Interviewer: What is the target?

Designer: A bacterial 2'-5' RNA ligase, or possibly one domain of it. The binder is a nanobody.

Interviewer: Here is the target sequence: MEFAQTEKIEQMAQQIIERAQLLQQQKMQQQTQDRPVIVAIDGRCASGKTTLCSFIEQKTGYTVLHLDHFFLQPHQRTPQRLAQPGGNVDYERFWQQVMVPLRQGVSFSYRPYDCSVQQLTDAVEVLPTSIIFVEGSYSCHPALWEGYDLHIFLTVQPTEQLRRIAIRNGQQGLKVFRERWIPLEERYFSAFSVQQRCELCFATD

And the starting nanobody: QVQLVESGGGLVQAGGSLRLSCAASGSIPSNYLTGWYRQAPGKQRELVAAITFSGNTLYADSVKGRFTLSRDNAKNTVYLQMNSLKPEDTAVYYCNVVAQRPYWGQGTQVTVSS

Predicted structure:
Amino acid sequence: MEFAQTEKIEQMAQQIIERAQLLQQQKMQQQTQDRPVIVAIDGRCASGKTTLCSFIEQKTGYTVLHLDHFFLQPHQRTPQRLAQPGGNVDYERFWQQVMVPLRQGVSFSYRPYDCSVQQLTDAVEVLPTSIIFVEGSYSCHPALWEGYDLHIFLTVQPTEQLRRIAIRNGQQGLKVFRERWIPLEERYFSAFSVQQRCELCFATD
Amino acid sequence: QVQLVESGGGLVQAGGSLRLSCAASGSIPSNYLTGWYRQAPGKQRELVAAITFSGNTLYADSVKGRFTLSRDNAKNTVYLQMNSLKPEDTAVYYCNVVAQRPYWGQGTQVTVSS
């Protein structure tokens, strides 16, 4: 990663952290929300969501959760479900196992889905902090939208996106992303106007 | 793990000024926000002002133009300059540091006599 990209990520992280902190102060004054501020970071694959959220976590200690733990298990992948924009995400399980307890401000556990072994793995425990980030493409799905206090979208130009995927996943991985994963994301973004609805949008190139 | 020390409260005549300080110590993350709240007897705690690590500020409408926040990050201290004080500003003032969770000071009394 070049210094220019690192400084960009740090500047975006600072802006996001401060926006969430000010929002938290406003909600504490309203006295109707003693629960954590929950921030969604949606966006294009290879736009830098994971890097941004790792930086936020290291600098602040705020809890970061990953939506890619909630892709559908094989038995859930009906043709009818997969035809829906964002249908490849188990947003029902995310809502019940994650969003509900986050909105209560209580500790909880859930079992991540691991695509590499195609099954749920051992439970992980989550201790929510006062500000929580959920990062991943599809985080802002309409079924989840109202659970968040702030919605952020990260994007990257198509040519740079493909270049980053080629470096990260190799040429065989790039073919799969180009032919399968990117089209699925773009259907979702288009169907629900995700980028346009988010309060903040950052380009990482 | 974060300790907060407020100072600068006291008795002042209407129209006067006070400067409150909030010094933070302990395990302070580099991106903390400091808020000032106040609570008058029989009332709920209300936000007065907040300042982010980079110096961005938020003020309650009731104090805009009269109160000014500043911070000295080298000393982990935030200052609230309160000018043109009114009897309605009488309250216990608490500083609050937002890190992984909010931390609160013990409060400092401000009394504005008419």

Where do they meet?

Designer: Mainly along the target's helix carrying Glu18, Gln21, Leu22 and Gln25, and at neighbouring loops around Tyr62 and Ser130. Nanobody positions are numbered sequentially, without an antibody scheme. Every structure and binding effect here is computed, not measured. Each variant is compared with the template, the best design so far.

Interviewer: What does A50Y do in CDR2?

Designer: It gives a predicted loss. The binder's Ala50 only grazes the target's Leu22 and Gln25, and with tyrosine there is no reliable model of the complex. The space may be too tight for a ring.

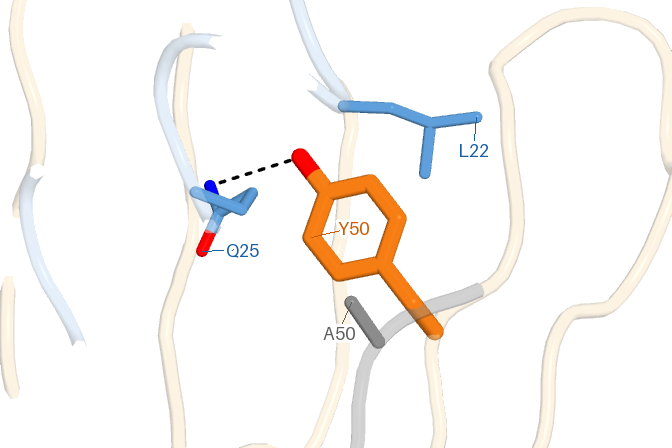
A50Y beside target Leu22 and Gln25, with the old side chain gray, the new one orange and target residues blue. Only one of the repeated predictions is pictured each time, with dashes for its possible hydrogen bonds; the text follows the consensus of the predictions, so the two can differ.

Interviewer: And Q100S in CDR3?

Designer: It is predicted to weaken binding. The binder's Gln100 rests against the target's Gly61 and hydrogen-bonds to Ser130. Serine leaves the placement uncertain, perhaps because it lacks glutamine's reach.

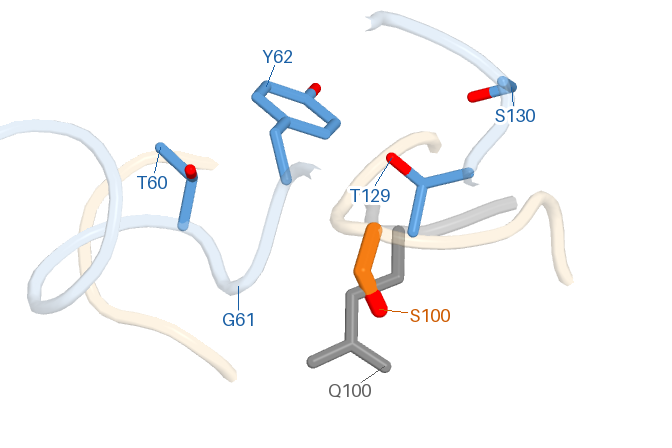
Q100S with target Gly61, Tyr62 and Ser130.

Interviewer: What about Y32N, F53E and N56M together?

Designer: That variant underperforms in silico, with no dependable binding mode. Methionine cannot reproduce Asn56's hydrogen bond to the target's Glu18, and Glu53 could bring negative charge near that same acid. Tyr32 loses its ring too, so the cause cannot be isolated.

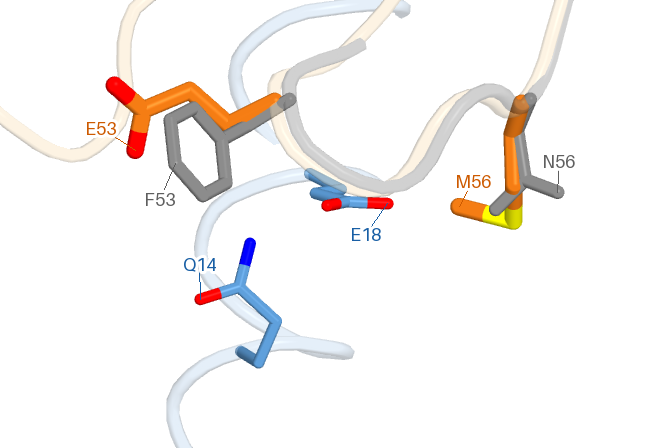
N56M and F53E near target Gln14 and Glu18, with the variant overlaid on the template's pose.

Interviewer: How does N31D fare in CDR1?

Designer: It is a predicted loss. The binder's Asn31 hydrogen-bonds to the target's Gln14, touches Ile17 and bonds through its backbone to Gln21. Aspartate gives no trustworthy arrangement. It has a similar shape, but its charge may be unwelcome beside Ile17 and near Glu18.

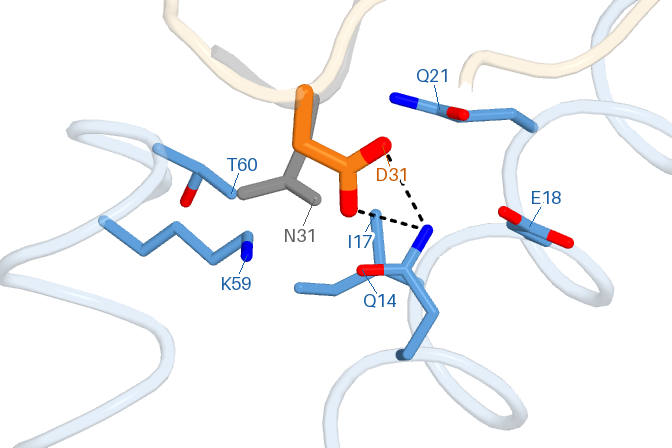
N31D among target Gln14, Ile17, Glu18 and Gln21.

Interviewer: And combining S30D, Y32Q and Q100T?

Designer: The combination is predicted to weaken binding. Ser30 and Tyr32 only brush the target, at Lys59 and Gln21 respectively, while Gln100 engages Gly61 and Ser130. The variant cannot be placed reliably. Shortening position 100 again is a plausible cause, but so are the CDR1 changes.

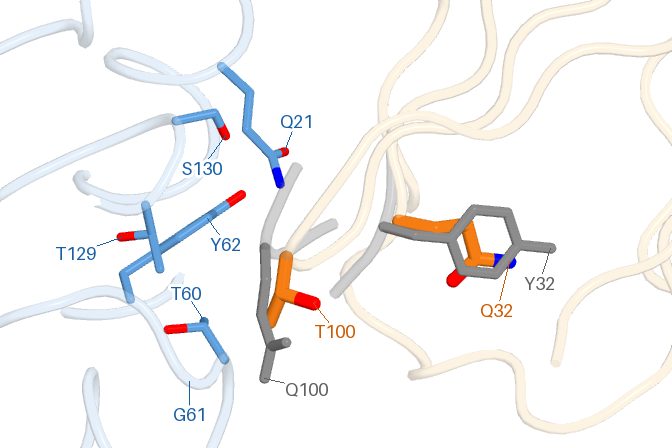
Q100T and Y32Q with target Gln21, Gly61 and Ser130.

Interviewer: What happens with R101F in CDR3?

Designer: It outperforms the template in silico and replaces it. Arg101 hardly reaches the target's Ser130, whereas phenylalanine lies against Thr129. The binder's Gln100 also gains contact with Thr129, and Tyr37 with Met28. A flat ring probably covers this loop better than a flexible, charged chain.

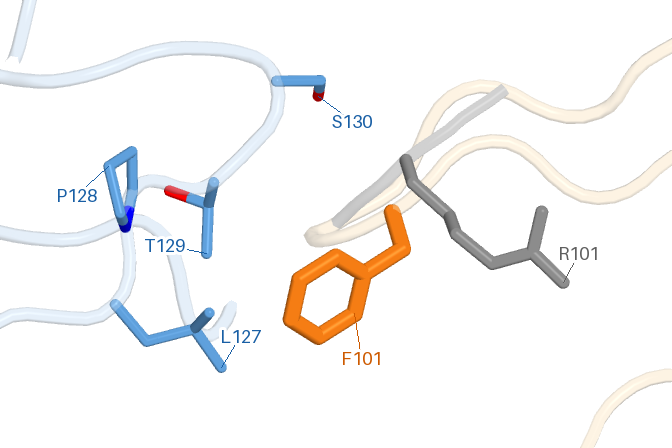
R101F beside target Pro128, Thr129 and Ser130.

Interviewer: What about Y32T alone?

Designer: A large predicted loss, leaving no credible model of the complex. Tyr32's faint contact with the target's Gln21 doesn't explain that. Its ring may support the shape of CDR1, which would fit the earlier variants that replace it.

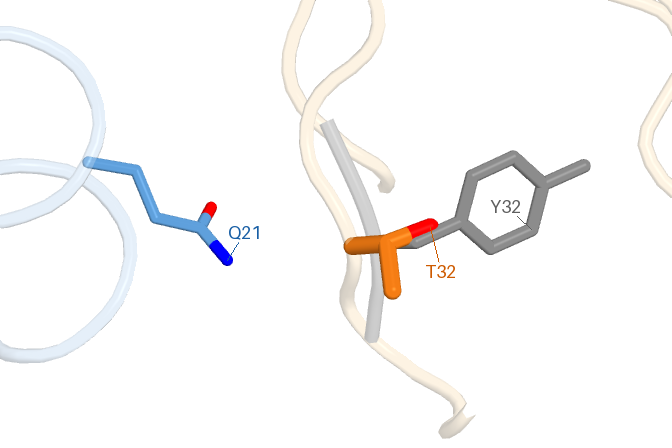
Y32T near target Gln21.

Interviewer: And P102V in CDR3?

Designer: It brings a large predicted gain and joins the template. Proline scarcely meets the target's Ser130, while valine settles against Met28, a natural hydrophobic partner. The binder's Val98 gains contact with Gln21 and Tyr37 shifts from Met28 toward Gln25, though Gln44 loses its hydrogen bond to Gln31. Removing proline's backbone constraint may also help the loop fit.

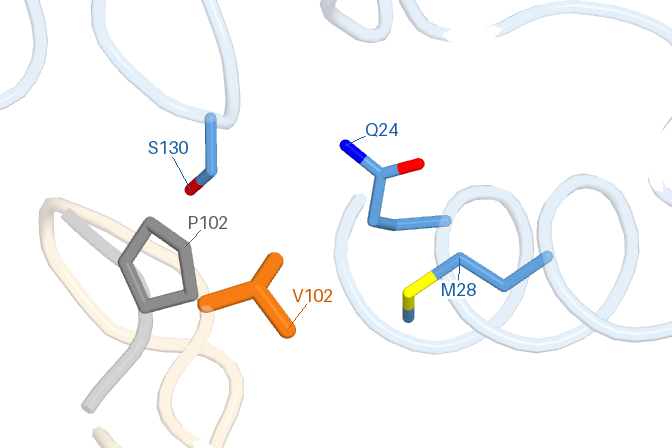
P102V with target Gln24, Met28 and Ser130.

Interviewer: How do S30Y, N56E and V102L do together?

Designer: They are predicted to strengthen binding, and all three carry forward. Where Ser30 skims the target's Lys59, tyrosine lies against Lys59 and Phe55 and hydrogen-bonds to Glu10. Leu102 trades Met28 for Gln24 and Ser130, while Tyr37 regains Met28. Position 56, by now only loosely touching Glu18, gains contact with Leu22 but puts like charges close together. The binder's Asn31 also loses its bond to Gln14. The gain belongs to the set, and Glu56 could even be a cost.

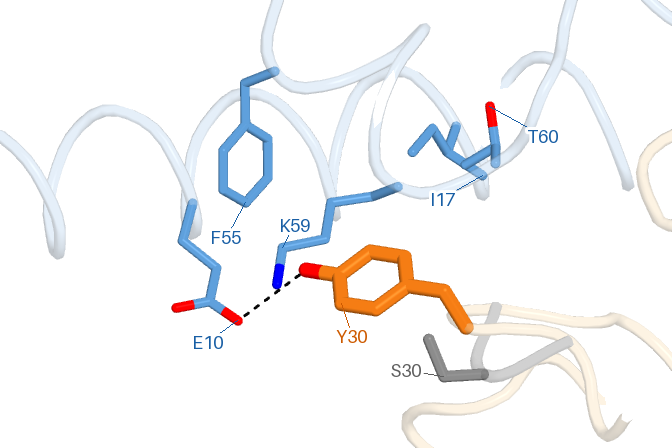
S30Y near target Glu10, Phe55 and Lys59.

Interviewer: What does L33S do in CDR1?

Designer: It makes no appreciable predicted difference, so Leu33 stays. Leucine spans the target's Gln21, Leu22 and Gln25. Serine gives up Leu22 but hydrogen-bonds to Gln25 and, through its backbone, to Gln21. Polar bonding seems to offset the lost hydrophobic contact.

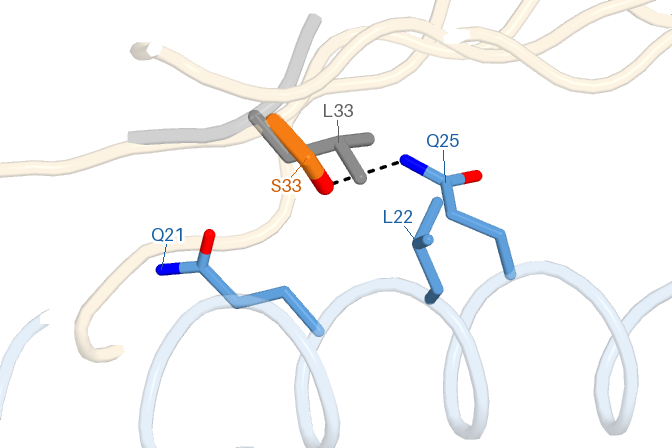
L33S against target Gln21, Leu22 and Gln25.

Interviewer: And Y32R, F53Y and S54E?

Designer: That variant underperforms badly in silico, and its placement is unresolved. The binder's Ser54 hydrogen-bonds to the target's Glu18 through both side chain and backbone, so glutamate would swap a donor for a repelling charge. Phe53 has little contact to lose, but removing Tyr32 could account for the result too.

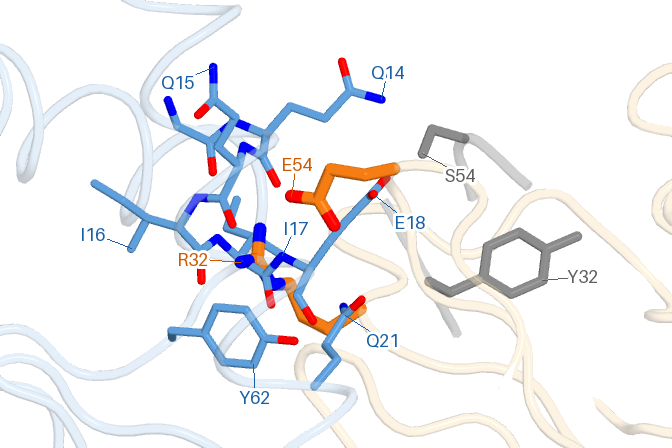
S54E and Y32R near target Gln14, Glu18 and Gln21, with the variant superimposed on the template's pose.

Interviewer: What comes of N31Y, L33F and L102N?

Designer: A large predicted loss. Tyr31 reaches more of the target and hydrogen-bonds to Glu10, but the binder's Tyr30 loses Glu10 and Phe55, as though the rings compete. Phe33 keeps leucine's partners, yet Tyr37 loses a hydrogen bond to Gln25. Asn102 retains Gln24 but drops Ser130. The new contacts seem not to repay the displaced ones.

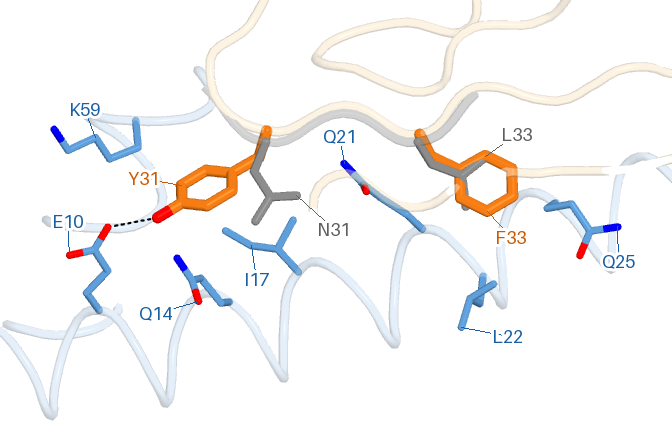
N31Y and L33F with target Glu10, Ile17, Gln21 and Gln25.

Interviewer: How about N31K, L58Q and V98L?

Designer: They are predicted to weaken binding sharply. Lys31 bonds to the target's Gln14 but gives up Ile17, and position 58 stays peripheral. Leu98 exchanges Gln25 for Gln24, while the binder's Leu102 moves from Gln24 and Ser130 to Met28. Crowding within CDR3 is possible, though these shifts hardly explain so large a drop.

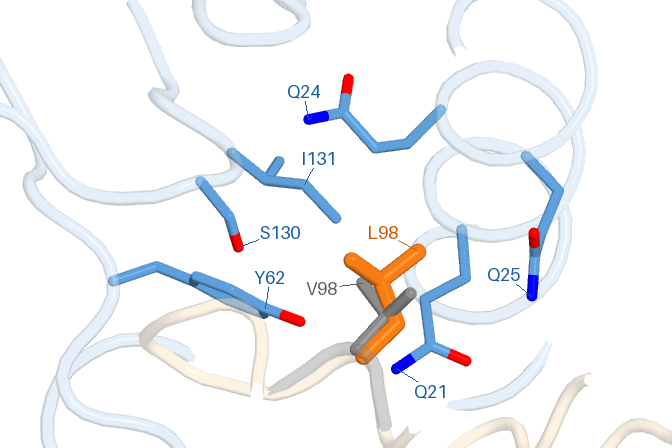
V98L among target Gln21, Gln24 and Gln25.

Interviewer: And Y30S, F53L and V98N?

Designer: The prediction is essentially unchanged, so the template stays. Ser30 loses the target's Glu10 and Phe55 but hydrogen-bonds to the backbone of Lys59. Leu53, like phenylalanine, only brushes Glu18. Asn98 replaces valine's contacts at Gln21 and Gln25 with hydrogen bonds to Gln24, Tyr62 and Ser130, while Ala99 loses its bond to Tyr62. Gains and losses may cancel.

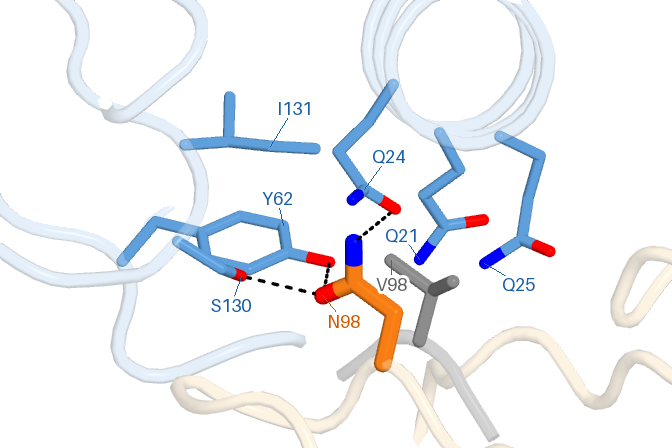
V98N with target Gln24, Tyr62 and Ser130.

Interviewer: What about T52S, F53V and A99E?

Designer: A large predicted loss, with no convincing bound arrangement. The binder's Thr52 hydrogen-bonds to the target's Glu18 and touches Leu22, and serine lacks its methyl group. Valine shrinks the peripheral position 53. Ala99 bonds through its backbone to Tyr62 and Ser130, where a long acid may not fit. None is tested alone.

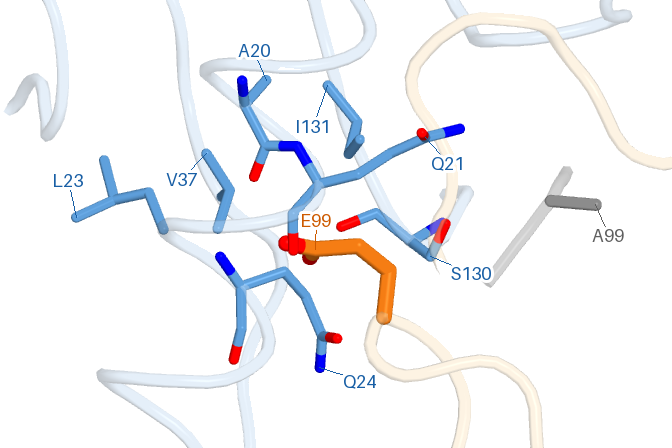
A99E near target Gln21, Gln24 and Ser130, with the variant placed on the template's pose.

Interviewer: Which design is best overall?

Designer: The one carrying S30Y, N56E, R101F and P102L relative to the start. It shows a large predicted gain, and its interface is modelled with confidence.

Its sequence is: QVQLVESGGGLVQAGGSLRLSCAASGSIPYNYLTGWYRQAPGKQRELVAAITFSGETLYADSVKGRFTLSRDNAKNTVYLQMNSLKPEDTAVYYCNVVAQFLYWGQGTQVTVSS

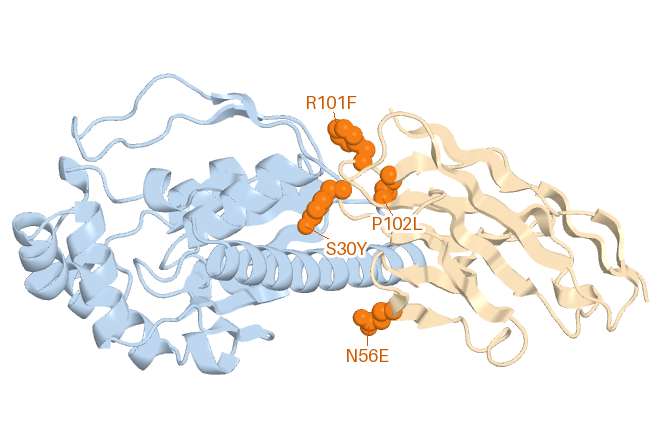
The final complex, with the target pale blue, the binder pale orange and side chains that differ from the start as orange spheres.

Interviewer: So what does this target want from a binder?

Designer: The predictions favor hydrogen bonding along the helix, with hydrophobic cover beside it. The binder's Thr52 and Ser54 offer hydroxyls to the target's Glu18, Tyr37 and Asn96 bond to Gln25, and Trp104 covers Met28. Position 33 accepts leucine or serine. At the target's Ser130 loop, the favored CDR3 has a small Ala99, a long polar Gln100, an aromatic at 101 and a branched hydrophobic residue at 102. Those last two positions give the clearest individual predicted gains. Tyr30 extends the interface to Glu10, Phe55 and Lys59, although serine there does as well alongside other substitutions.

The predictions argue against tyrosine at 50, aspartate at 31, shortening Gln100, and replacing Tyr32 despite its slight contact. Bulk at 31 and acids at 53, 54 or 99 are also suspect, but that evidence comes only from combined substitutions.